# Substitutions in a nanobody directed at a DUF3791 domain-containing protein

The target is a DUF3791 domain-containing protein from Bacteroidales.

Target sequence: MVSAKIEYIIMLIKLFARHFGLSFQQAYRYVSIHQGIEYAEQHYNVLHTLSFEDQVEGLATYCHKKGGTLI

Starting nanobody (VHH), numbered sequentially along the chain: QGQLVESGGGLVQPGGSLRLSCADAGDLFSIRTMAWYRQAPGKERELVARITSDGDTNYADFVKGRFTISRDNAKSTLYLQMNSLKPEDTAMYYCARRVFDPETLGKYDYWGQGTRVTVSA

All structures and binding effects described here are computed predictions, and none is an experimental measurement.

## Candidate 1

Changing isoleucine 31 to glutamine in the binder's CDR1 loop gives a poorer predicted binder than the starting design. Ile31 rests against target His19, Phe20 and Glu57, whereas the glutamine variant cannot be placed reliably on the target. A polar amide may be a poor match for this partly aromatic patch. The starting design is kept.

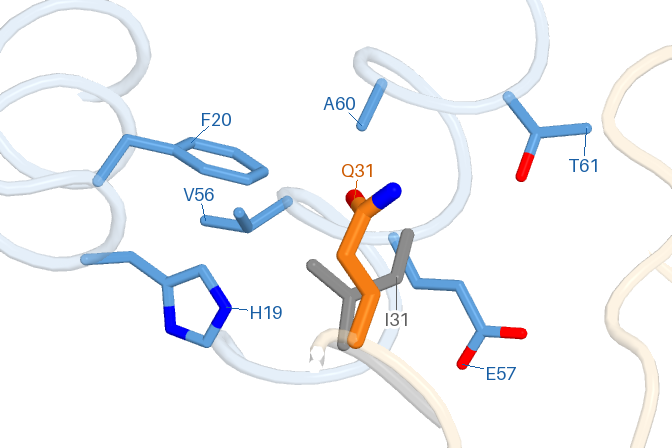
Isoleucine 31 to glutamine, with the old side chain in gray, the new one in orange, and target residues including His19, Phe20 and Glu57 in blue. Only one of the repeated predictions is pictured each time, with dashes for its possible hydrogen bonds; only those that persist from model to model count as bonds in the text.

## Candidate 2

Changing aspartate 54 to glycine in CDR2 gives a better predicted binder than the starting design. The binder's aspartate lies close to target Glu53, and glycine, which only grazes that residue, probably relieves the repulsion between their negative charges. Elsewhere, binder Ser30 gains a hydrogen bond to target His19, although binder Asp56 now approaches Glu53 and binder Leu105 leaves target His43. The substitution is carried forward.

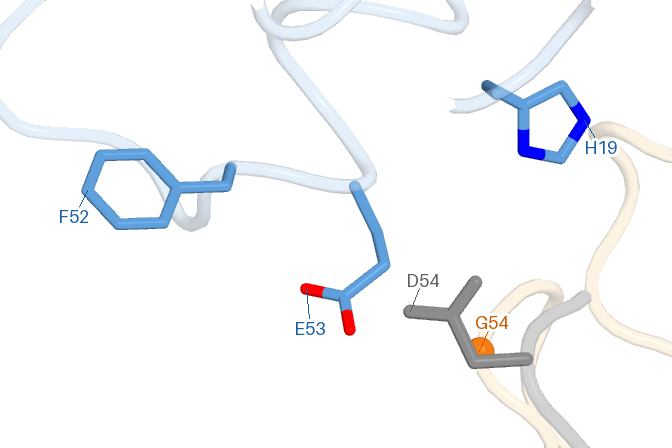
Aspartate 54 to glycine, beside target His19, Phe52 and Glu53.

## Candidate 3

With threonine 52 changed to serine in CDR2, the candidate is about as good a predicted binder as the best design so far. Thr52 makes only marginal contact with target Glu53, while Ser52 forms a hydrogen bond to it. The bond brings no evident benefit, perhaps because water competes for the same groups. Threonine stays.

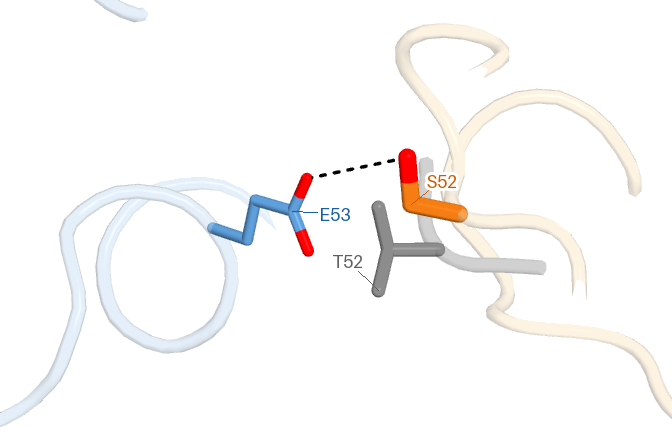
Threonine 52 to serine, beside target Glu53.

## Candidate 4

This candidate combines isoleucine 31 to valine, threonine 52 to serine and glycine 106 to glutamate, and is a better predicted binder than the best design so far. In CDR1, Val31 keeps the isoleucine's contacts with target His19, Phe20 and Glu57. Binder position 52 only skims target Glu53 before and after, and position 106 in CDR3 has no persistent target contact in either form. These contacts do not explain the gain or single out its source. All three substitutions are carried forward.

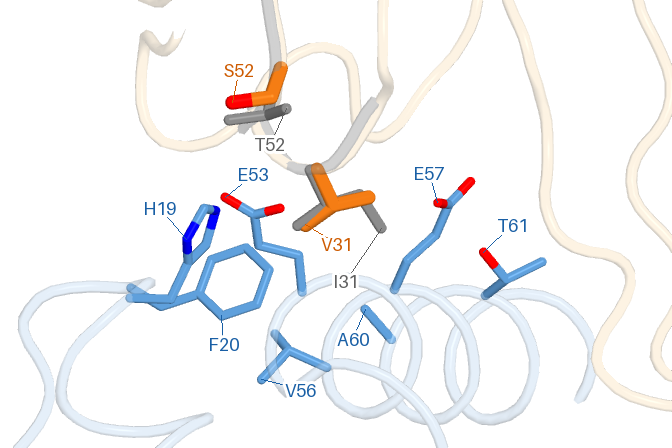
Isoleucine 31 to valine and threonine 52 to serine, with target His19, Phe20, Glu53 and Glu57.

## Candidate 5

Three CDR1 substitutions, serine 30 to arginine, valine 31 to isoleucine and arginine 32 to lysine, make a far poorer predicted binder than the best design so far. Arg30 trades the serine's hydrogen bonds to target His19 for one to the backbone of target Ile71. Ile31 still meets target Phe20, but shifts from His19 and Glu57 to Ala60 and Thr61. Lys32 preserves the arginine's salt bridge to Glu57 and hydrogen bond to Thr61.

Binder Ser53 picks up a hydrogen bond to His19, but binder Asp27, Leu28 and Gly54 lose contacts with target His64, Ala60 and Glu53, respectively. The loops appear to sit less favorably overall, and the set is discarded.

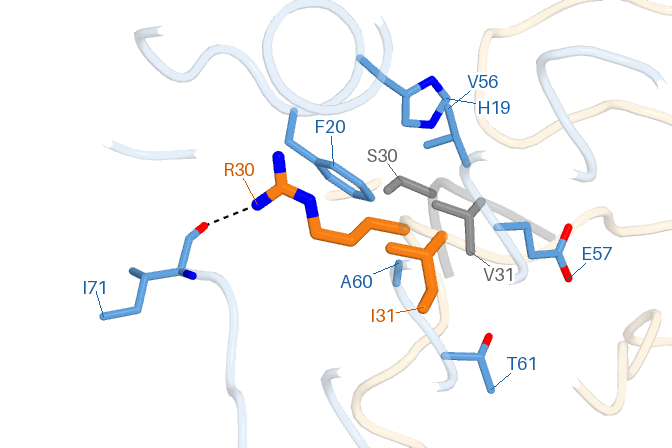
Valine 31 to isoleucine and serine 30 to arginine, with target His19, Phe20, Ala60, Thr61 and Ile71.

## Candidate 6

Changing proline 102 to valine in CDR3 yields a much poorer predicted binder, so the best design so far is unchanged. Both side chains lie against target Tyr39, Gly58, Thr61 and Tyr62, but neighboring binder Glu103 loses its packing against Tyr62. Proline's ring restricts the backbone and may hold the loop in a shape that valine does not maintain.

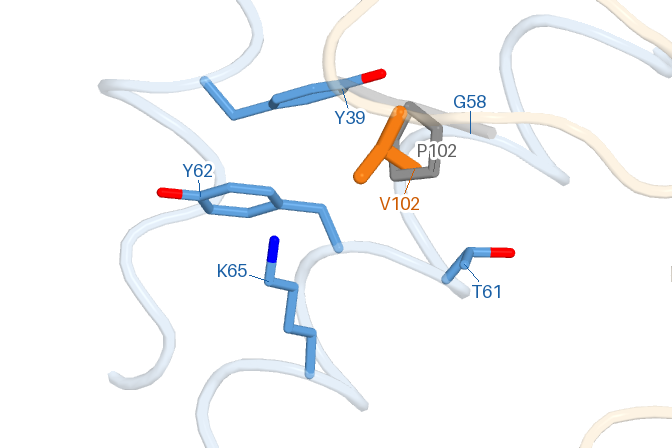
Proline 102 to valine, among target Tyr39, Gly58, Thr61 and Tyr62.

## Candidate 7

The CDR1 substitution valine 31 to proline produces a far poorer predicted binder than the best design so far and is dropped. Proline retains the contacts with target His19, Phe20 and Glu57, and binder Arg32 even adds packing against Glu57. The contacts do not account for the loss, though proline may constrain the backbone unfavorably here.

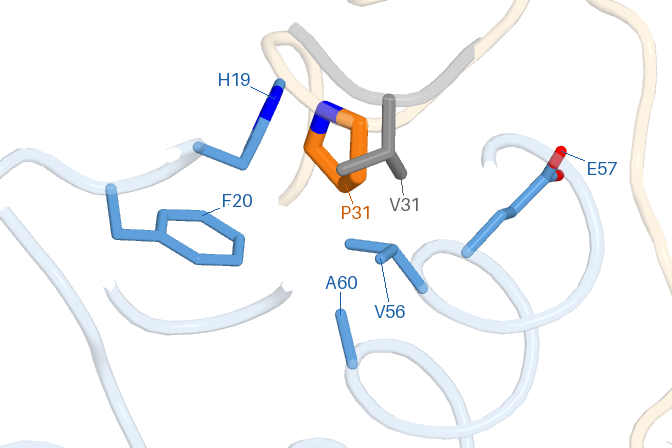
Valine 31 to proline, against target His19, Phe20 and Glu57.

## Candidate 8

Arginine 32 to phenylalanine, proline 102 to histidine and glutamate 103 to asparagine together give a much poorer predicted binder, and the best design so far stands. In that design, Arg32 bonds to target Glu57 and Thr61, Pro102 sits against target Tyr39 and Tyr62, and Glu103 pairs with target Lys65. The variant has no dependable bound arrangement. Removing complementary charges and replacing the rigid proline could each contribute.

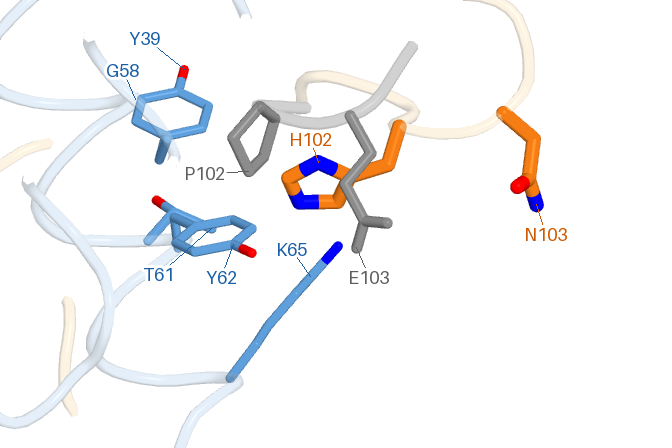
Proline 102 to histidine and glutamate 103 to asparagine, overlaid on the earlier design's pose near target Tyr39, Tyr62 and Lys65.

## Candidate 9

On its own, serine 30 to arginine in CDR1 makes a poorer predicted binder than the best design so far. The backbone hydrogen bond to target His19 survives, but the one from the serine hydroxyl is lost, and arginine instead leans on target Phe20. A short polar side chain seems to serve better than this added packing, and Ser30 is retained.

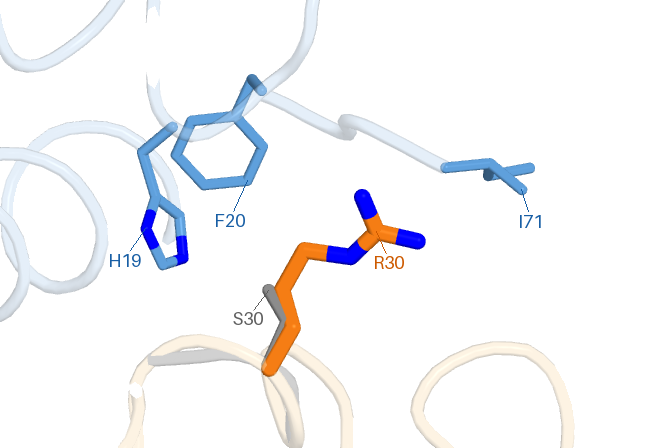
Serine 30 to arginine, near target His19, Phe20 and Ile71.

## Candidate 10

The substitutions are serine 52 to lysine, phenylalanine 100 to histidine and proline 102 to isoleucine. The result is a far poorer predicted binder than the best design so far and is set aside. Beforehand, Ser52 hardly reaches target Glu53, while Phe100 covers target Leu50, Asp54, Glu57 and Gly58, and Pro102 occupies the adjoining surface. The variant's position on the target is uncertain. Disrupted CDR3 packing is a plausible cause, but the three effects cannot be separated.

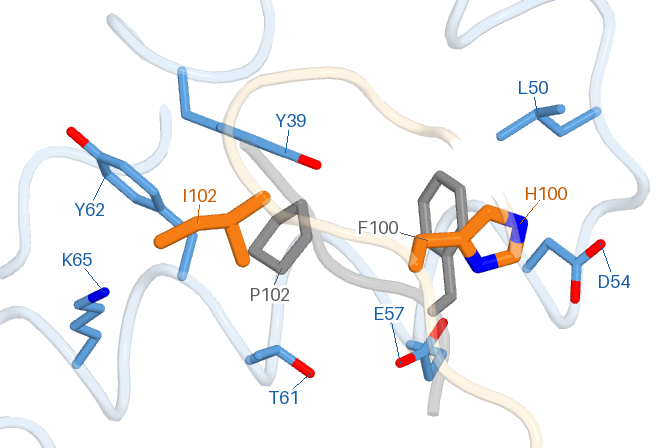
Proline 102 to isoleucine and phenylalanine 100 to histidine, with target Tyr39, Leu50, Asp54, Glu57 and Tyr62.

## Candidate 11

With valine 31 changed to serine, the candidate is a much poorer predicted binder than the best design so far. Valine's packing against target His19, Phe20 and Glu57 dwindles to glancing contact. Hydrogen bonds also disappear from binder Ser30, Arg32 and Gly54 to target His19, Thr61 and Glu53, respectively. This suggests that a nonpolar side chain at position 31 helps seat the surrounding polar groups. Valine stays.

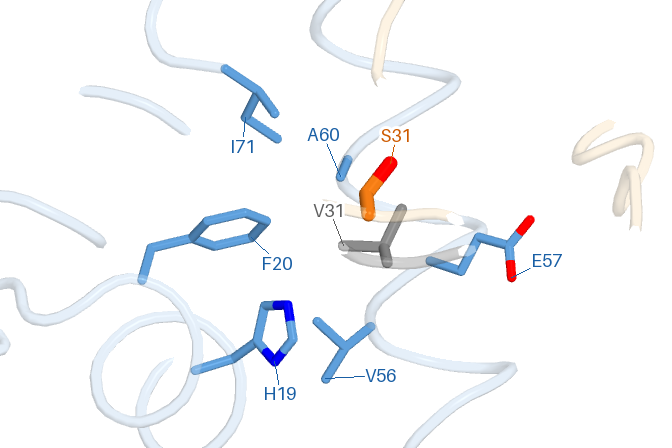
Valine 31 to serine, beside target His19, Phe20, Glu57 and Ala60.

## Candidate 12

Combining valine 31 to lysine, arginine 32 to tyrosine and proline 102 to tyrosine gives a far poorer predicted binder than the best design so far. No trustworthy complex emerges, so the new contacts are unknown. The set puts a charge where valine meets target Phe20, removes a salt-bridge partner of target Glu57 and adds bulk near target Tyr39 and Tyr62. Any of these could be harmful, and none is kept.

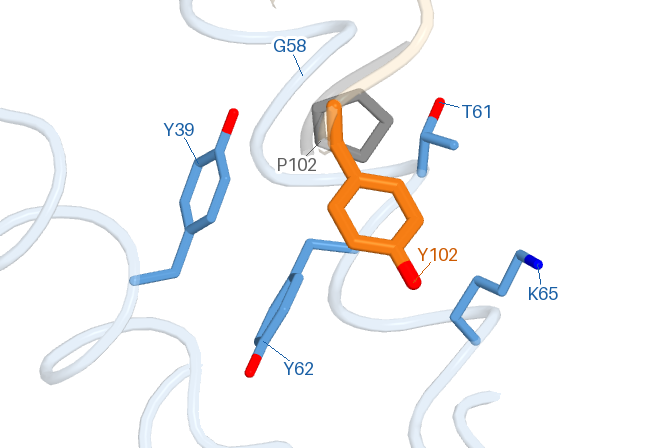
Proline 102 to tyrosine, with target Tyr39, Gly58, Thr61 and Tyr62.

## Candidate 13

Changing lysine 107 to tyrosine in CDR3 yields a better predicted binder than the best design so far. Lysine forms a salt bridge with target Asp54, whereas tyrosine both hydrogen bonds to that residue and packs against it. Binder Arg98 also gains a salt bridge to target Glu57. The ring, its hydroxyl and this nearby pairing apparently outweigh the lost charge. Tyr107 is carried forward.

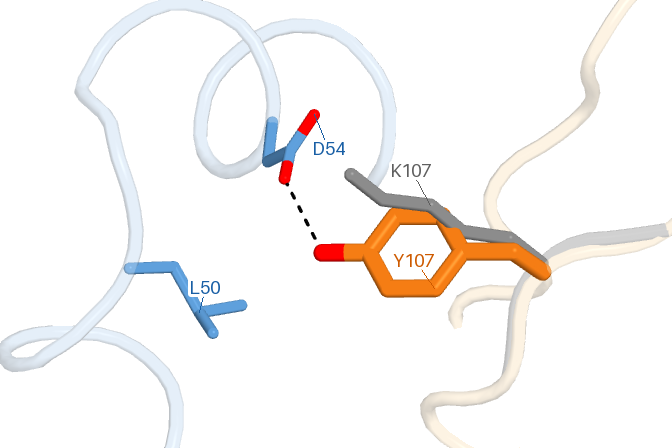
Lysine 107 to tyrosine, beside target Leu50 and Asp54.

## Candidate 14

Returning valine 31 to isoleucine makes a poorer predicted binder, and the best design so far is retained. Both residues contact target His19, Phe20 and Glu57, but with isoleucine, binder Leu28 no longer rests on target Thr61. The extra carbon may nudge CDR1 out of place. This isolated reversal suggests that valine contributes to the gain in candidate 4.

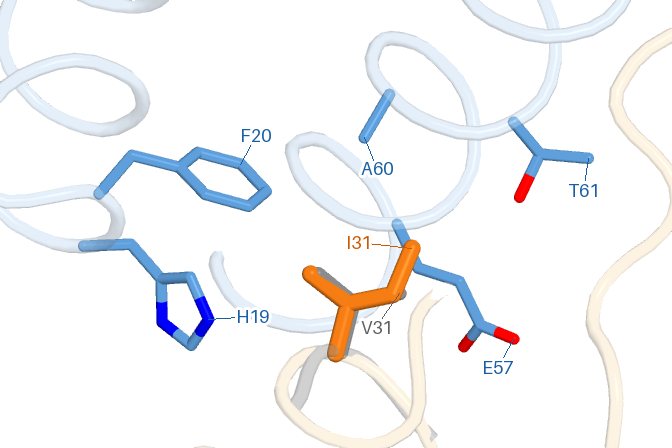
Valine 31 to isoleucine, with target His19, Phe20, Glu57 and Thr61.

## Candidate 15

Serine 52 to tyrosine, proline 102 to tryptophan and leucine 105 to proline together make a much poorer predicted binder than the best design so far. Before the change, Ser52 hydrogen bonds to target Glu53, Pro102 nestles against target Tyr39 and Tyr62, and Leu105 contacts target Val46. The variant cannot be positioned with any certainty, possibly because the large rings crowd the interface or the new proline distorts CDR3. It is discarded.

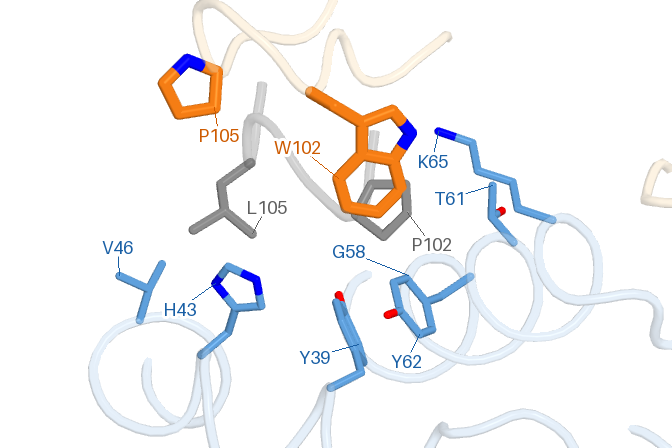
Proline 102 to tryptophan and leucine 105 to proline, overlaid on the earlier design's pose near target Tyr39, His43, Val46 and Tyr62.

## Candidate 16

This candidate carries aspartate 27 to threonine, valine 99 to leucine and tyrosine 107 to lysine, and is a poorer predicted binder than the best design so far. In CDR1, Thr27 keeps the packing against target His64 but loses the hydrogen bond. Binder position 99 remains at the fringe of target Glu57. Lys107 exchanges the tyrosine's contacts with target Asp54 for a salt bridge.

Binder Leu28 gains contact with target Ile71, while binder Asp101 loses its salt bridge to target Lys65. The decline is consistent with undoing candidate 13, although the other substitutions may share the cost. None is adopted.

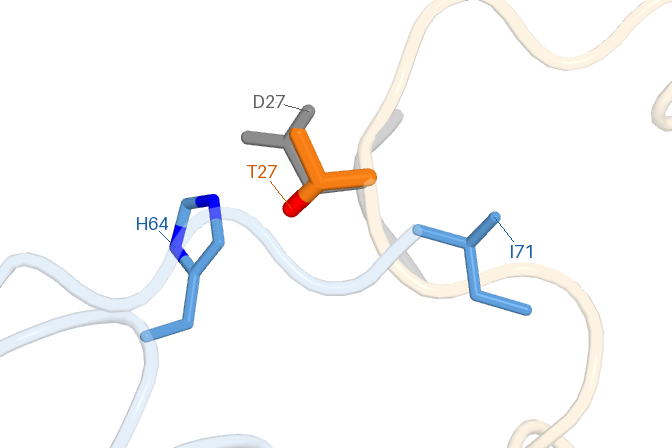
Aspartate 27 to threonine, near target His64 and Ile71.

## Candidate 17

Serine 53 to glycine, glycine 54 to arginine and phenylalanine 100 to isoleucine give a poorer predicted binder, leaving the best design so far in place. Binder position 53 has little target contact either way. Arg54 replaces a backbone hydrogen bond to target Glu53 with packing and a salt bridge. Ile100 keeps the contacts with target Glu57 but loses those with Leu50 and Gly58.

Binder Leu105 gains contact with target Leu47 and Leu50, and binder Asp101 parts from target Lys65. Losing the aromatic ring may outweigh the new charge pair, but that substitution is not tested alone.

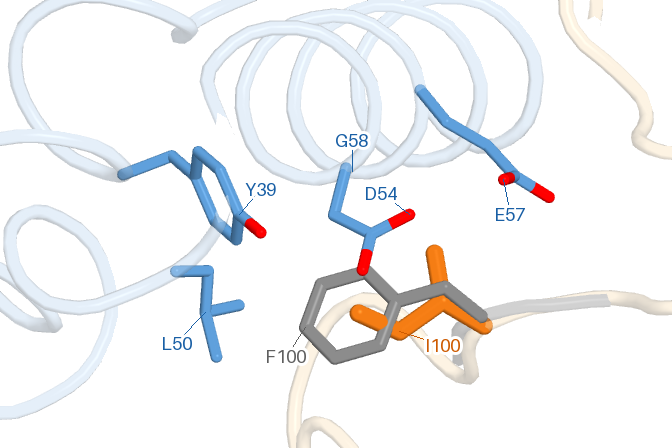
Phenylalanine 100 to isoleucine, with target Leu50, Asp54, Glu57 and Gly58.

## Candidate 18

After changing glutamate 103 to aspartate in CDR3, the candidate is neither a clearly better nor a clearly poorer predicted binder than the best design so far. The shorter side chain keeps the salt bridge to target Lys65 and gives up packing against target Tyr62. Charge therefore seems more important than length here. Glu103 remains.

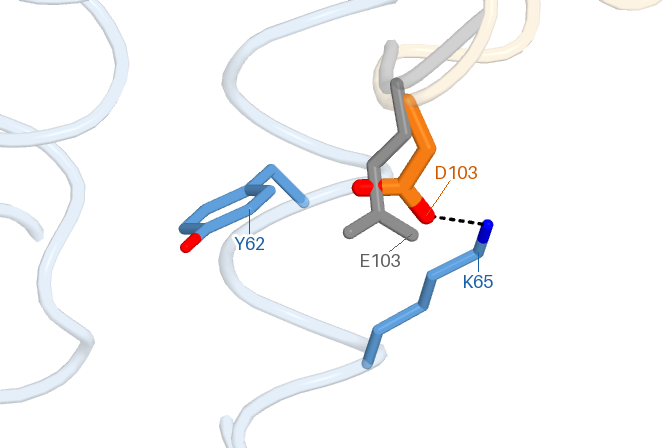
Glutamate 103 to aspartate, beside target Tyr62 and Lys65.

## Candidate 19

Proline 102 to valine, now in the presence of binder Tyr107, makes a poorer predicted binder than the best design so far. Valine again preserves contact with target Tyr39, Gly58, Thr61 and Tyr62. However, binder Asp101 loses its salt bridge to target Lys65, and binder Glu103 comes away from Tyr62. These losses on both sides support a loop-shaping role for proline, which is kept.

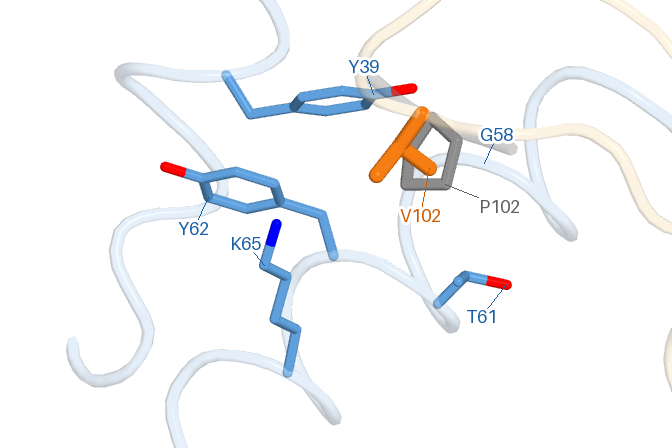
Proline 102 to valine, with target Tyr39, Gly58, Thr61, Tyr62 and Lys65.

## Final design

The overall best is candidate 13, a far better predicted binder than the starting design, with a confidently modelled interface. It carries isoleucine 31 to valine, threonine 52 to serine, aspartate 54 to glycine, glycine 106 to glutamate and lysine 107 to tyrosine.

Final sequence: QGQLVESGGGLVQPGGSLRLSCADAGDLFSVRTMAWYRQAPGKERELVARISSGGDTNYADFVKGRFTISRDNAKSTLYLQMNSLKPEDTAMYYCARRVFDPETLEYYDYWGQGTRVTVSA

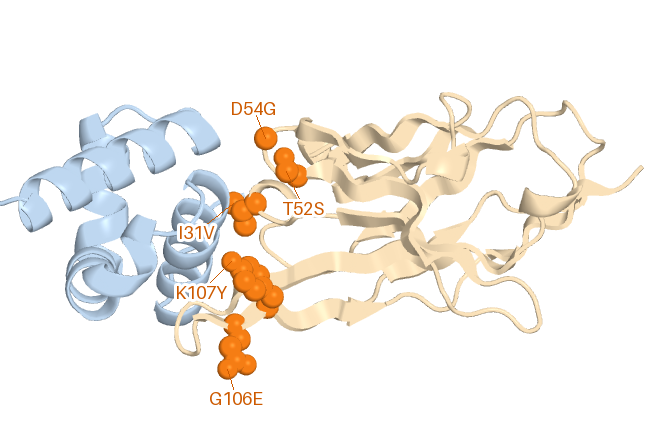
The whole final complex, with the target in pale blue, the binder in pale orange and side chains that differ from the start as orange spheres.

## What the predictions favor against this target

In CDR1, the predictions favor a compact nonpolar residue at position 31, against target His19, Phe20 and Glu57. Valine outperforms isoleucine, serine and proline, and glutamine falls below isoleucine. Binder Ser30 is preferred to arginine as a partner for His19, while binder Asp27 and Leu28 cover target His64.

In CDR3, binder Pro102 fits against target Tyr39, Gly58, Thr61 and Tyr62, and valine falls short despite touching the same residues. Binder Tyr107 is preferred to lysine beside target Asp54. Binder Phe100 spans target Leu50, Glu57 and Gly58, although evidence for needing its ring comes only from combined substitutions.

Complementary charges surround this packing. Binder Arg32 and Arg98 pair with target Glu57, and Arg98 also with target Asp54. Binder Asp101 and Glu103 meet target Lys65, with either acidic side chain serving at position 103. In CDR2, glycine at position 54 is favored over an aspartate facing target Glu53.

The predictions thus argue against an acid at binder position 54, a polar or larger residue at 31, and replacing Pro102. They also favor preserving the contacts of neighboring residues, since an added hydrogen bond or salt bridge does not always make a better predicted binder.